This is a 91-residue minibinder designed against the ABM domain-containing protein from a Gammaproteobacteria bacterium.

Target sequence: MPEEDNLVAHFCTYKRWQLRDRDNLEALRKLVAEEIVPRYAILPGCQKLSLELIDESDAVLTIQVWDDRTTWETVLQSEAYARWFREYQPILELWDELAIFVDEWTADALGIDPPGQSD

Starting binder sequence: SREKVREIIERIAEGLREGGVDSKEFKEAMREIRDIVLDSDDEEFKQETLNEAIDKIKVLNLSESELRTVAYKLSLIHKEDFKAVLSALRQ

The predicted pose of the binder on its target:
Amino acid sequence: MPEEDNLVAHFCTYKRWQLRDRDNLEALRKLVAEEIVPRYAILPGCQKLSLELIDESDAVLTIQVWDDRTTWETVLQSEAYARWFREYQPILELWDELAIFVDEWTADALGIDPPGQSD
Amino acid sequence: SREKVREIIERIAEGLREGGVDSKEFKEAMREIRDIVLDSDDEEFKQETLNEAIDKIKVLNLSESELRTVAYKLSLIHKEDFKAVLSALRQ
């Protein structure tokens, strides 16, 4: 029987942010590394959180990699997440002083195998 | 306290009209309503609070940037998808 999910490798969430000031990048990077990444690391199924500077701009991209969309949705609905999120509120306030939300989207990351390579 | 929630929502709208998403009044009122919703176990109350805020805000002539910021902050209040909140604000 064919595997139902062999096309999807993992699930990603993306948020784009505008720095309030160009000089905020280092503070933002430090906040991500020291406070945000460790907190997301304890959420079940969250594989990675990263920060990317968008070329020649004052904009950054935050990326979360999750095992799959169902895991992400299930975690967000859980009581454990509600408690986690309450404790996360001071970090959101610090973030808000550094950057402005622009946009967000999600995507399923597809497995990419060369044609005819594997069976 | 529905009356308290309604008063906070009015302050959100006033803050947006007077100073946009960076105004002190908007930020303080958003924090207050977030705290009320996060402290509640009543899912119906949370949803009604979100819907009332959307209804009050959507009649303001906010810029696209302001709409995105407000939709994001509202989606953090209750378990709603950012795109769903943004869509509701645009109607």

Everything said here about structures and binding comes from computational prediction; none of it has been measured in a laboratory.

### Mutant 1: L76Q + K83W

Two mutations come together here. Binder L76, on helix 4, packs its greasy side chain against target F85. Binder K83, on helix 5, only grazes target E104 and W105. The first mutation makes position 76 polar, and the second puts a large aromatic ring at position 83.

The L76Q + K83W variant's predicted affinity probably sinks far below the parent sequence, which stays as it was. The model can't place the mutant on the target with any confidence, so there are no new contacts to read. Swapping a hydrophobic side chain for a polar one next to F85 is a plausible cause, but the pair can't be separated.

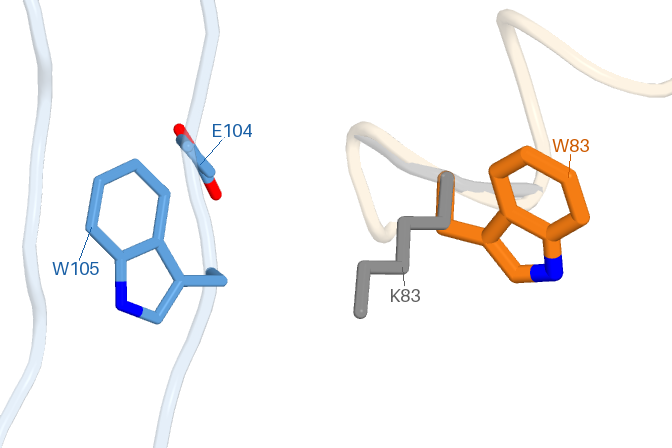
Close-up of K83W laid onto the parent's pose, with the old side chain in gray, the new one in orange and target residues E104 and W105 in blue. Only one of the repeated predictions is pictured each time, with dashes for its possible hydrogen bonds; the description keeps to bonds found in a majority of the models.

### Mutant 2: Y72W

Binder Y72 sits on helix 4 and packs on three target residues: K15, W17 and F101. The mutation replaces it with tryptophan, which is also aromatic but bulkier.

The Y72W change is predicted to hurt binding badly, and the parent sequence carries on unchanged. Again the model finds no reliable placement. Since tryptophan keeps the aromatic character, the likelier problem is size: the larger ring system may not fit where tyrosine did.

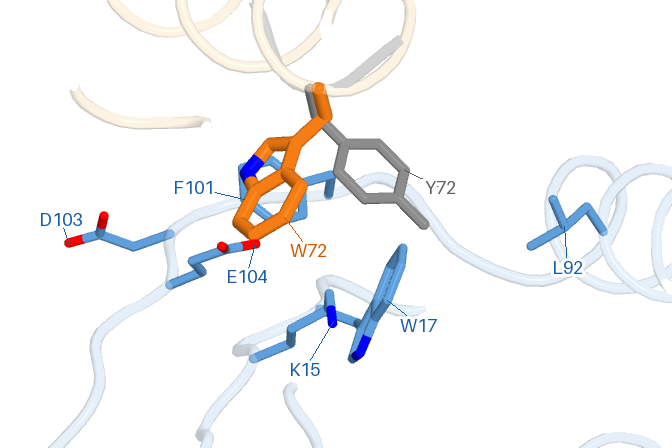
Close-up of Y72W laid onto the parent's pose, with target residues K15, W17 and F101 among those drawn.

### Mutant 3: R31K + Y72L

Binder R31, on helix 2, forms a salt bridge with target E93. Here it becomes lysine, which keeps the positive charge. At the same time Y72, with its packing on target K15, W17 and F101, becomes leucine, which is hydrophobic but has no ring.

Status of R31K + Y72L: predicted affinity much diminished versus the parent sequence, which is kept. The predicted complex is too uncertain to show what either new residue does. Losing the aromatic ring at 72 may well matter more than a swap between two positive side chains, though this pair alone can't prove it.

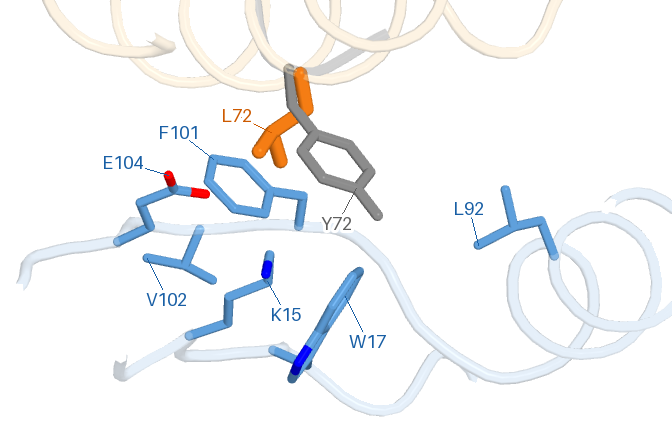
Close-up of Y72L laid onto the parent's pose, with target residues K15, W17 and F101 among those drawn.

### Mutant 4: R68K

Binder R68 is on helix 4, where it forms a salt bridge with target D103. Lysine keeps the charge on a different side chain.

The R68K variant's predicted affinity probably stays level with the parent sequence, so the mutation isn't carried forward. K68 makes only light contact with target F101, V102 and D103. Elsewhere, binder K27 gains a salt bridge with target D96, L38 packs on F85 and K79 packs on Q77, while binder D81 no longer sits close to the like-charged E104. Those changes may make up for the weaker contact at 68.

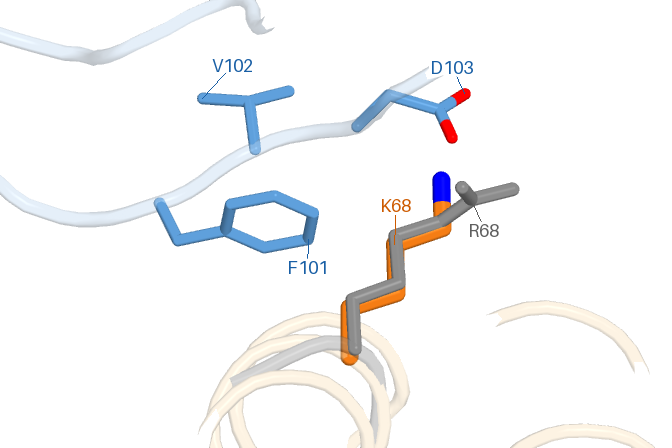
Close-up of R68K with target residues F101, V102 and D103.

### Mutant 5: K79R

Binder K79 lies in the loop before helix 5 and lightly touches target L76 and Q77. Arginine keeps the positive charge and offers a larger head group.

The K79R change is predicted to be neutral for binding, and the parent sequence stays in place. R79 now packs properly on target Q77. That extra contact, near a polar residue, apparently adds little by itself.

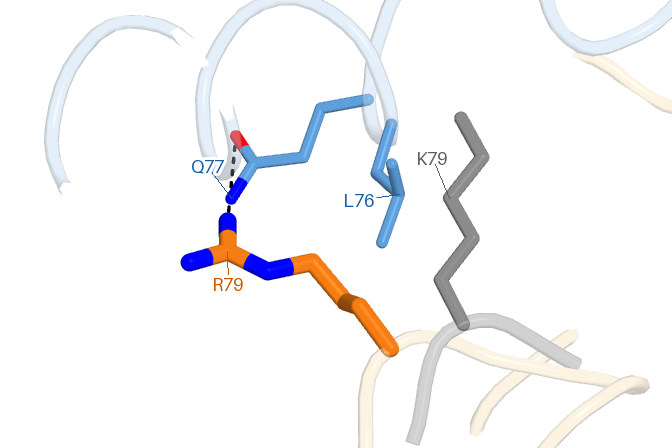
Close-up of K79R with target residues L76 and Q77.

### Mutant 6: Y72M

This mutation returns to binder Y72 and its packing on target K15, W17 and F101. Methionine is long, flexible and hydrophobic, but not aromatic.

Status of Y72M: predicted affinity diminished versus the parent sequence, which remains the one to build on. The model has no dependable pose for M72. The result fits the idea that a hydrophobic side chain isn't enough here, and that a ring suits the neighboring aromatics, W17 and F101, better.

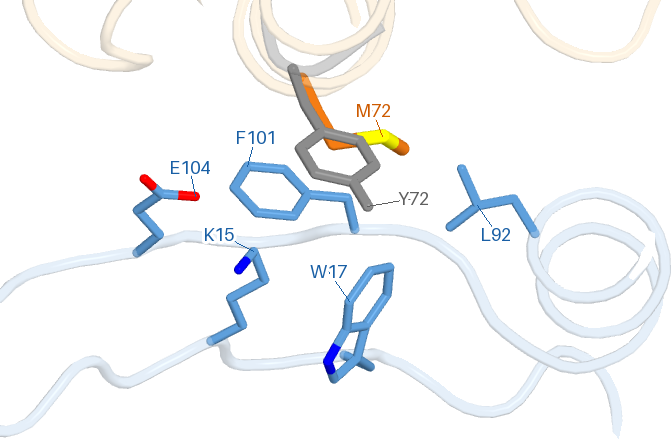
Close-up of Y72M laid onto the parent's pose, with target residues K15, W17 and F101 among those drawn.

### Mutant 7: K73H + K79D

Binder K73, on helix 4, forms a salt bridge with target D96. It becomes histidine, which is shorter and carries a full positive charge less readily. K79, which brushes target L76 and Q77, becomes aspartate, reversing its charge.

The K73H + K79D variant's predicted affinity probably sinks far below the parent sequence, so neither mutation is kept. No trustworthy pose comes out of the prediction. Weakening the partner of D96 is one reasonable explanation, but the charge reversal at 79 could contribute just as well.

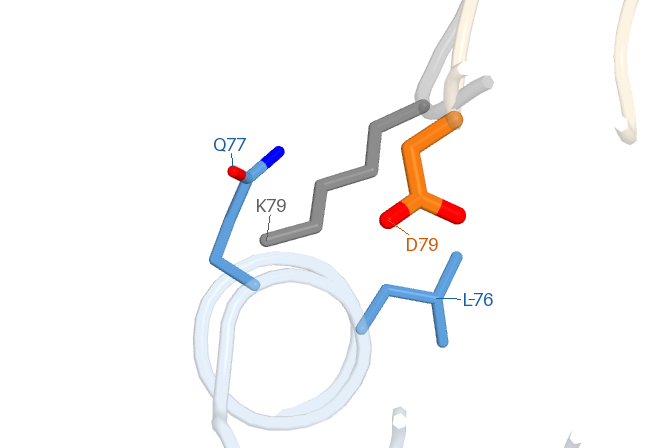
Close-up of K79D laid onto the parent's pose, with target residues L76 and Q77.

### Mutant 8: L76F

Binder L76 packs on target F85. Phenylalanine keeps the position hydrophobic while adding size and a ring.

The L76F change is predicted to be neutral for binding, and the parent sequence keeps its leucine. F76 packs on F85 just as L76 did. Binder R34 loses its packing on target Q89, and D81 moves away from E104. It seems that either hydrophobic side chain can serve against F85.

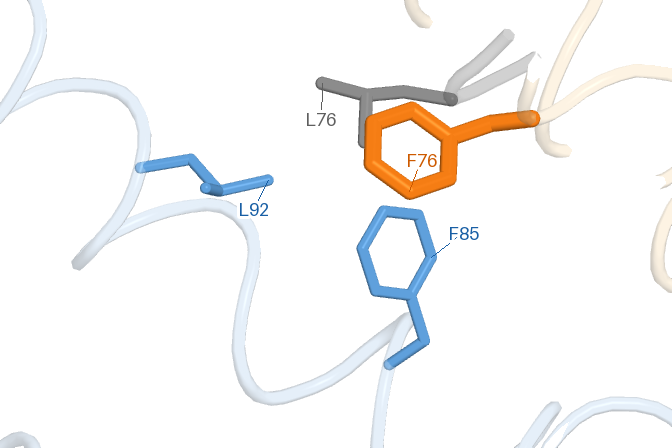
Close-up of L76F with target residues F85 and L92.

### Mutant 9: K79R + F82Y

K79R returns, now with a partner. Binder F82, on helix 5, packs on target F101 and E104. Tyrosine keeps the ring and adds a hydroxyl group.

Status of K79R + F82Y: predicted affinity improved over the parent sequence. Both mutations are carried forward, and this mutant becomes the new parent. Y82 still packs on F101 and E104 and adds a hydrogen bond to target D103. R79 packs on Y81 and hydrogen-bonds to the backbone of L76. Because K79R alone was level in the same background, F82Y probably matters here, either by itself or in combination with R79. A hydroxyl group beside an acidic residue is a sensible match.

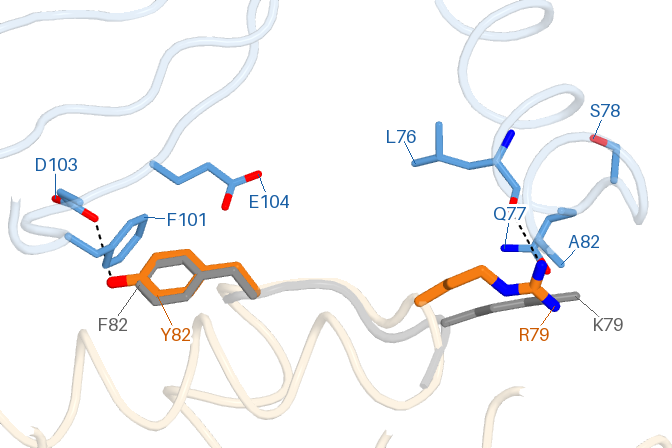
Close-up of F82Y and K79R, with target residues L76, Q77, F101, D103 and E104 among those drawn.

### Mutant 10: Y82D

The new tyrosine is tested at once. Y82 packs on target F101 and E104 and hydrogen-bonds to D103. Aspartate removes the ring and brings a negative charge.

The Y82D variant's predicted affinity probably sinks below the parent sequence, so Y82 stays. D82 still packs on E104, but the two negative charges now sit close together, and the contacts with F101 and D103 are gone. Binder R68 also loses a hydrogen bond to the backbone of V102. Charge repulsion and the missing ring both point the same way.

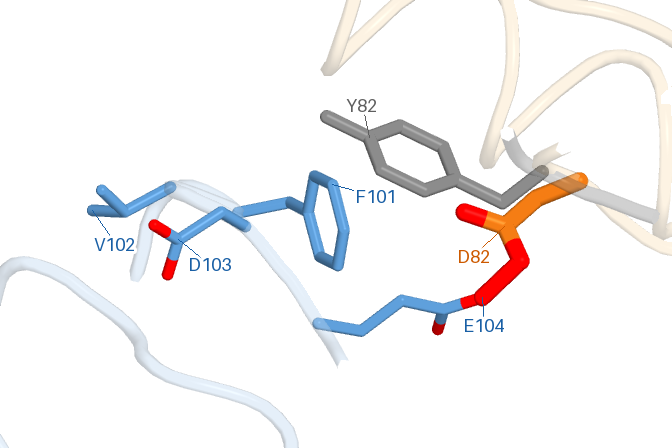
Close-up of Y82D with target residues F101, V102, D103 and E104.

### Mutant 11: Y72H + R79K

Y72, still packed on target K15, W17 and F101, becomes histidine, a smaller and more polar ring. R79, which packs on Y81 and hydrogen-bonds to the backbone of L76, goes back to lysine.

The Y72H + R79K change is predicted to be neutral for binding, and the parent sequence stays unaltered. H72 keeps all three of the tyrosine's contacts. K79 packs on L76 and Q77 and hydrogen-bonds to the backbone of Q77. Binder R68 gains a salt bridge with D103, while K27 loses its own with D96. An aromatic ring at 72 may be what preserves the packing.

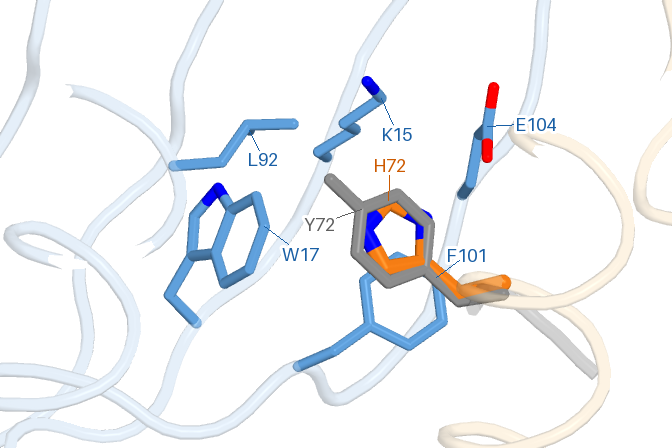
Close-up of Y72H, with target residues K15, W17 and F101 among those drawn.

### Mutant 12: K27E + R68E

Both mutations turn a positive residue negative. Binder K27, on helix 2, has salt bridges with target D96 and E97, though it also sits near the like-charged R20. Binder R68 in the current parent packs on F101 and hydrogen-bonds to the backbone of V102.

Status of K27E + R68E: predicted affinity much diminished versus the parent sequence, which keeps both positive residues. The model no longer settles on a believable complex. Negative side chains facing the target's acidic residues would be expected to repel them, but the two changes can't be weighed separately here.

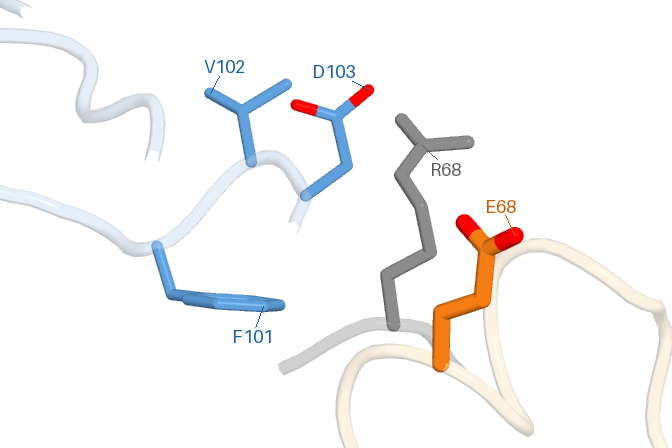
Close-up of R68E with target residues F101, V102 and D103.

### Mutant 13: R68H + R79K

R68, with its packing on target F101 and its hydrogen bond to the backbone of V102, becomes histidine. R79, which contacts Y81 and the backbone of L76, becomes lysine.

The R68H + R79K variant's predicted affinity probably sinks below the parent sequence, and both arginines remain. H68 keeps the hydrogen bond to V102 but not the packing on F101, and K79 just skims Q77. Both sites lose contact, so the blame may be shared.

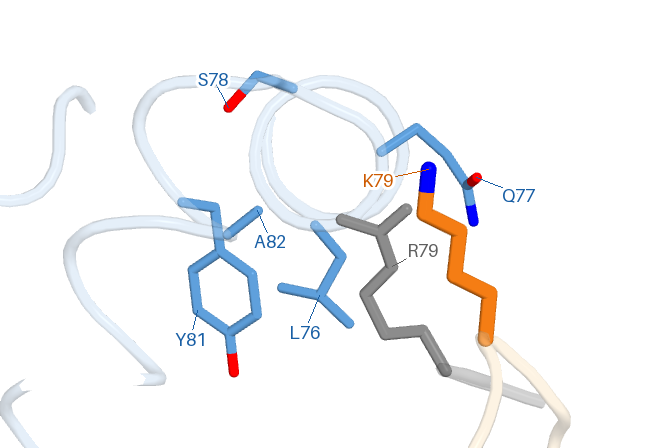
Close-up of R79K, with target residues L76, Q77 and Y81 among those drawn.

### Mutant 14: R68E

Here the charge reversal at 68 stands alone. R68 packs on target F101 and hydrogen-bonds to the backbone of V102.

The R68E change is predicted to hurt binding badly, and the parent sequence keeps R68. E68 has only faint contact with F101 and V102. With D103 close by, a negative side chain is probably unwelcome, and this single mutation shows that the reversal is costly without any help from K27E.

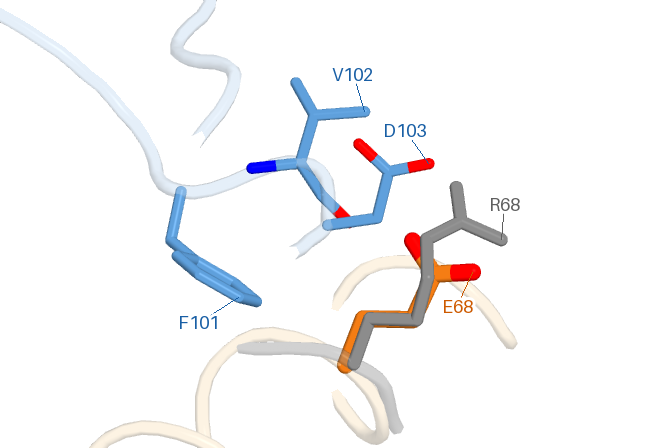
Close-up of R68E with target residues F101, V102 and D103.

### Mutant 15: R31H + R68W

Binder R31 packs on target E93 and forms a salt bridge with it; histidine is a weaker candidate for that role. R68, on F101 and the backbone of V102, becomes tryptophan, which is large and uncharged.

Status of R31H + R68W: predicted affinity much diminished versus the parent sequence, so neither mutation is adopted. The placement is unreliable. Both mutations weaken or remove positive charge near acidic target residues, which may explain the drop, but their shares are unknown.

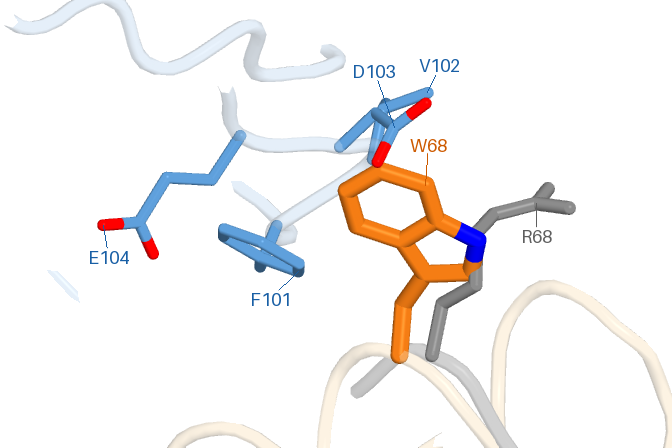
Close-up of R68W laid onto the parent's pose, with target residues F101, V102, D103 and E104.

### Mutant 16: K73E + L76A

K73 holds its salt bridge with target D96, and L76 packs on F85. Glutamate reverses the charge at the first position, and alanine trims the side chain at the second.

The K73E + L76A variant's predicted affinity probably sinks far below the parent sequence, which is retained. No clear pose emerges. Repulsion from D96 and lost packing on F85 are both plausible causes, and nothing here divides them.

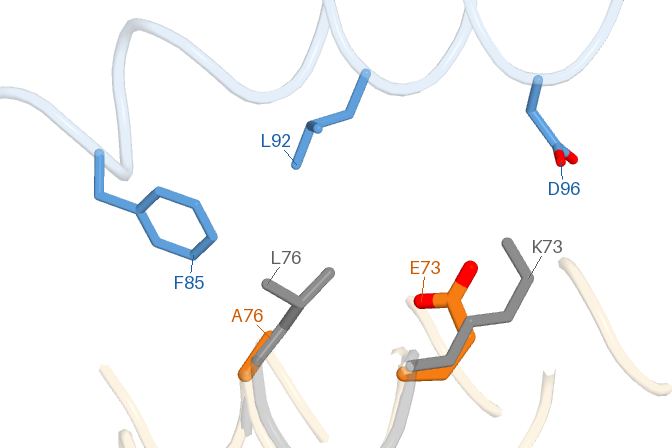
Close-up of L76A and K73E laid onto the parent's pose, with target residues F85, L92 and D96.

### Mutant 17: R68K

R68K was level in the starting design; now it is tried alongside R79 and Y82. R68 packs on target F101 and hydrogen-bonds to the backbone of V102.

The R68K change is predicted to help binding, and K68 joins the parent sequence. Oddly, K68 itself touches F101, V102 and D103 only lightly. The gains lie elsewhere: binder R34 forms a salt bridge with E93, and T69 packs on I100. Lysine does keep a positive charge near D103, but the local contacts don't explain the improvement.

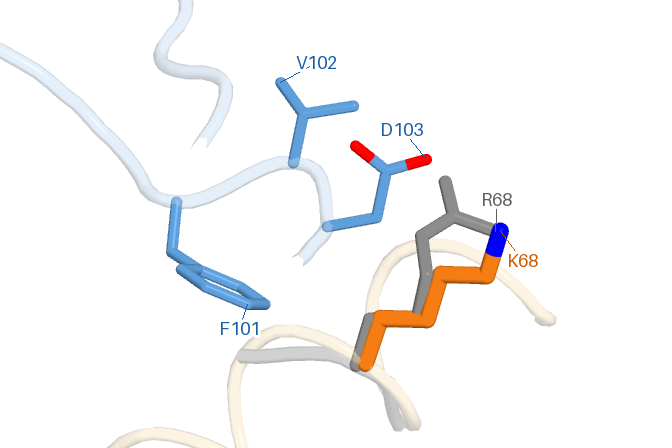
Close-up of R68K with target residues F101, V102 and D103.

### Mutant 18: V21W

Binder V21, in the loop before helix 2, barely reaches target I100. Tryptophan is far larger and offers a broad hydrophobic surface.

Status of V21W: predicted affinity greatly improved over the parent sequence, and W21 is carried forward. W21 now packs on I100. L76 also packs on L92 and R79 on Q77, while L38 loses F85 and T69 loses its packing on I100. Binder D22 ends up near the like-charged D96, evidently a tolerable cost. The likely gain is hydrophobic contact where there was almost none.

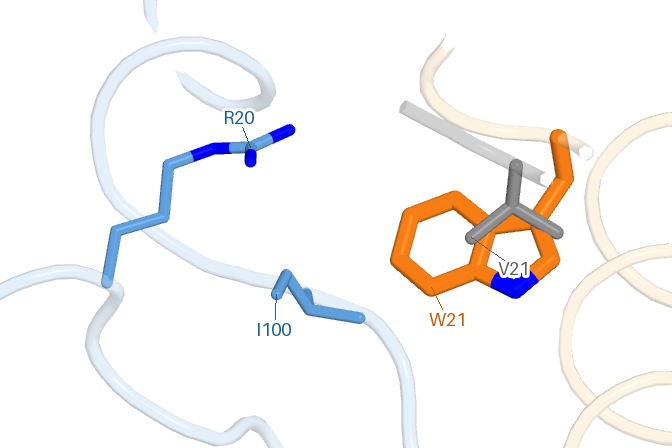
Close-up of V21W with target residues R20 and I100.

### Mutant 19: Y72H

Histidine at 72 is now tested alone. Y72 packs on target K15, W17 and F101.

The Y72H variant's predicted affinity probably sinks below the parent sequence, so tyrosine stays. H72 keeps K15 and F101 but loses W17. T69 loses its hydrogen bond to the backbone of F101, and L76 its packing on L92, despite new packing by R34, L38 and K68. The smaller, more polar ring probably fills this spot less well.

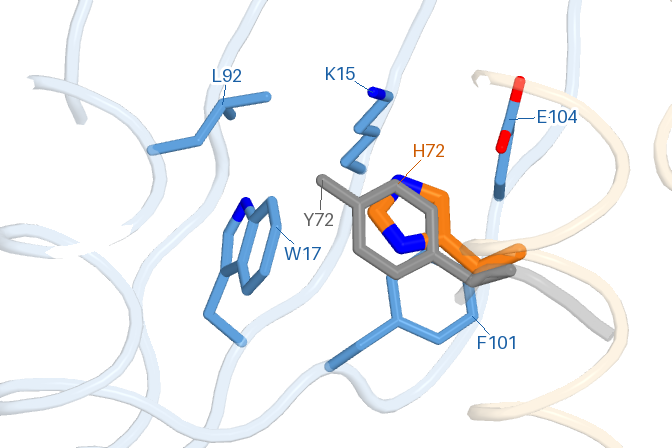
Close-up of Y72H, with target residues K15, W17 and F101 among those drawn.

### What this target wants from a binder

The best design overall is the V21W mutant, which carries V21W, R68K, K79R and F82Y relative to the start. Its predicted affinity is far better than the starting design's.

Final binder sequence: SREKVREIIERIAEGLREGGWDSKEFKEAMREIRDIVLDSDDEEFKQETLNEAIDKIKVLNLSESELKTVAYKLSLIHREDYKAVLSALRQ

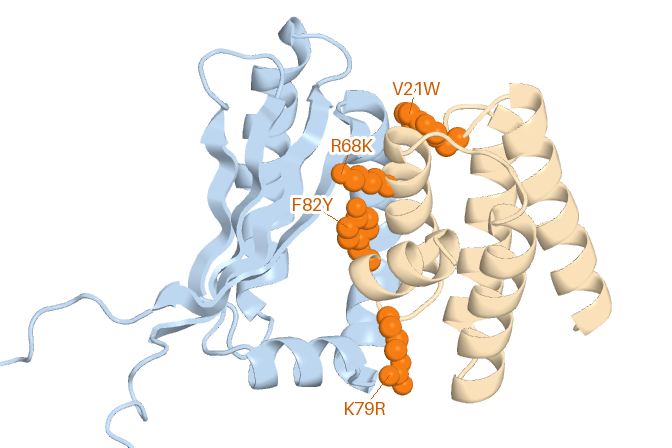
The whole final complex, with the target in pale blue, the binder in pale orange and the side chains that differ from the start as orange spheres.

The predictions favor an aromatic core with positive charge around it. At binder position 72, tyrosine is the best choice tried against target K15, W17 and F101. Tryptophan and methionine both do worse alone, leucine fails in a pair, and histidine is level in one background but worse in another. Position 82 also favors tyrosine, which packs on F101 and E104; aspartate there is unfavorable.

Position 21 rewards a large hydrophobic side chain that can cover I100. Position 76 accepts leucine or phenylalanine against F85, while the polar or trimmed versions appear only in failed pairs.

The target's acidic residues call for positive partners. Position 68 should stay positive near D103, with lysine preferred in the later background and glutamate clearly harmful. Lysine at 73 pairs with D96, and arginine at 31 with E93, though their replacements were tested only in combination. Position 79 is more forgiving between lysine and arginine.

The main things to avoid are negative charge facing D103 or E104, and the loss of tyrosine's ring at 72.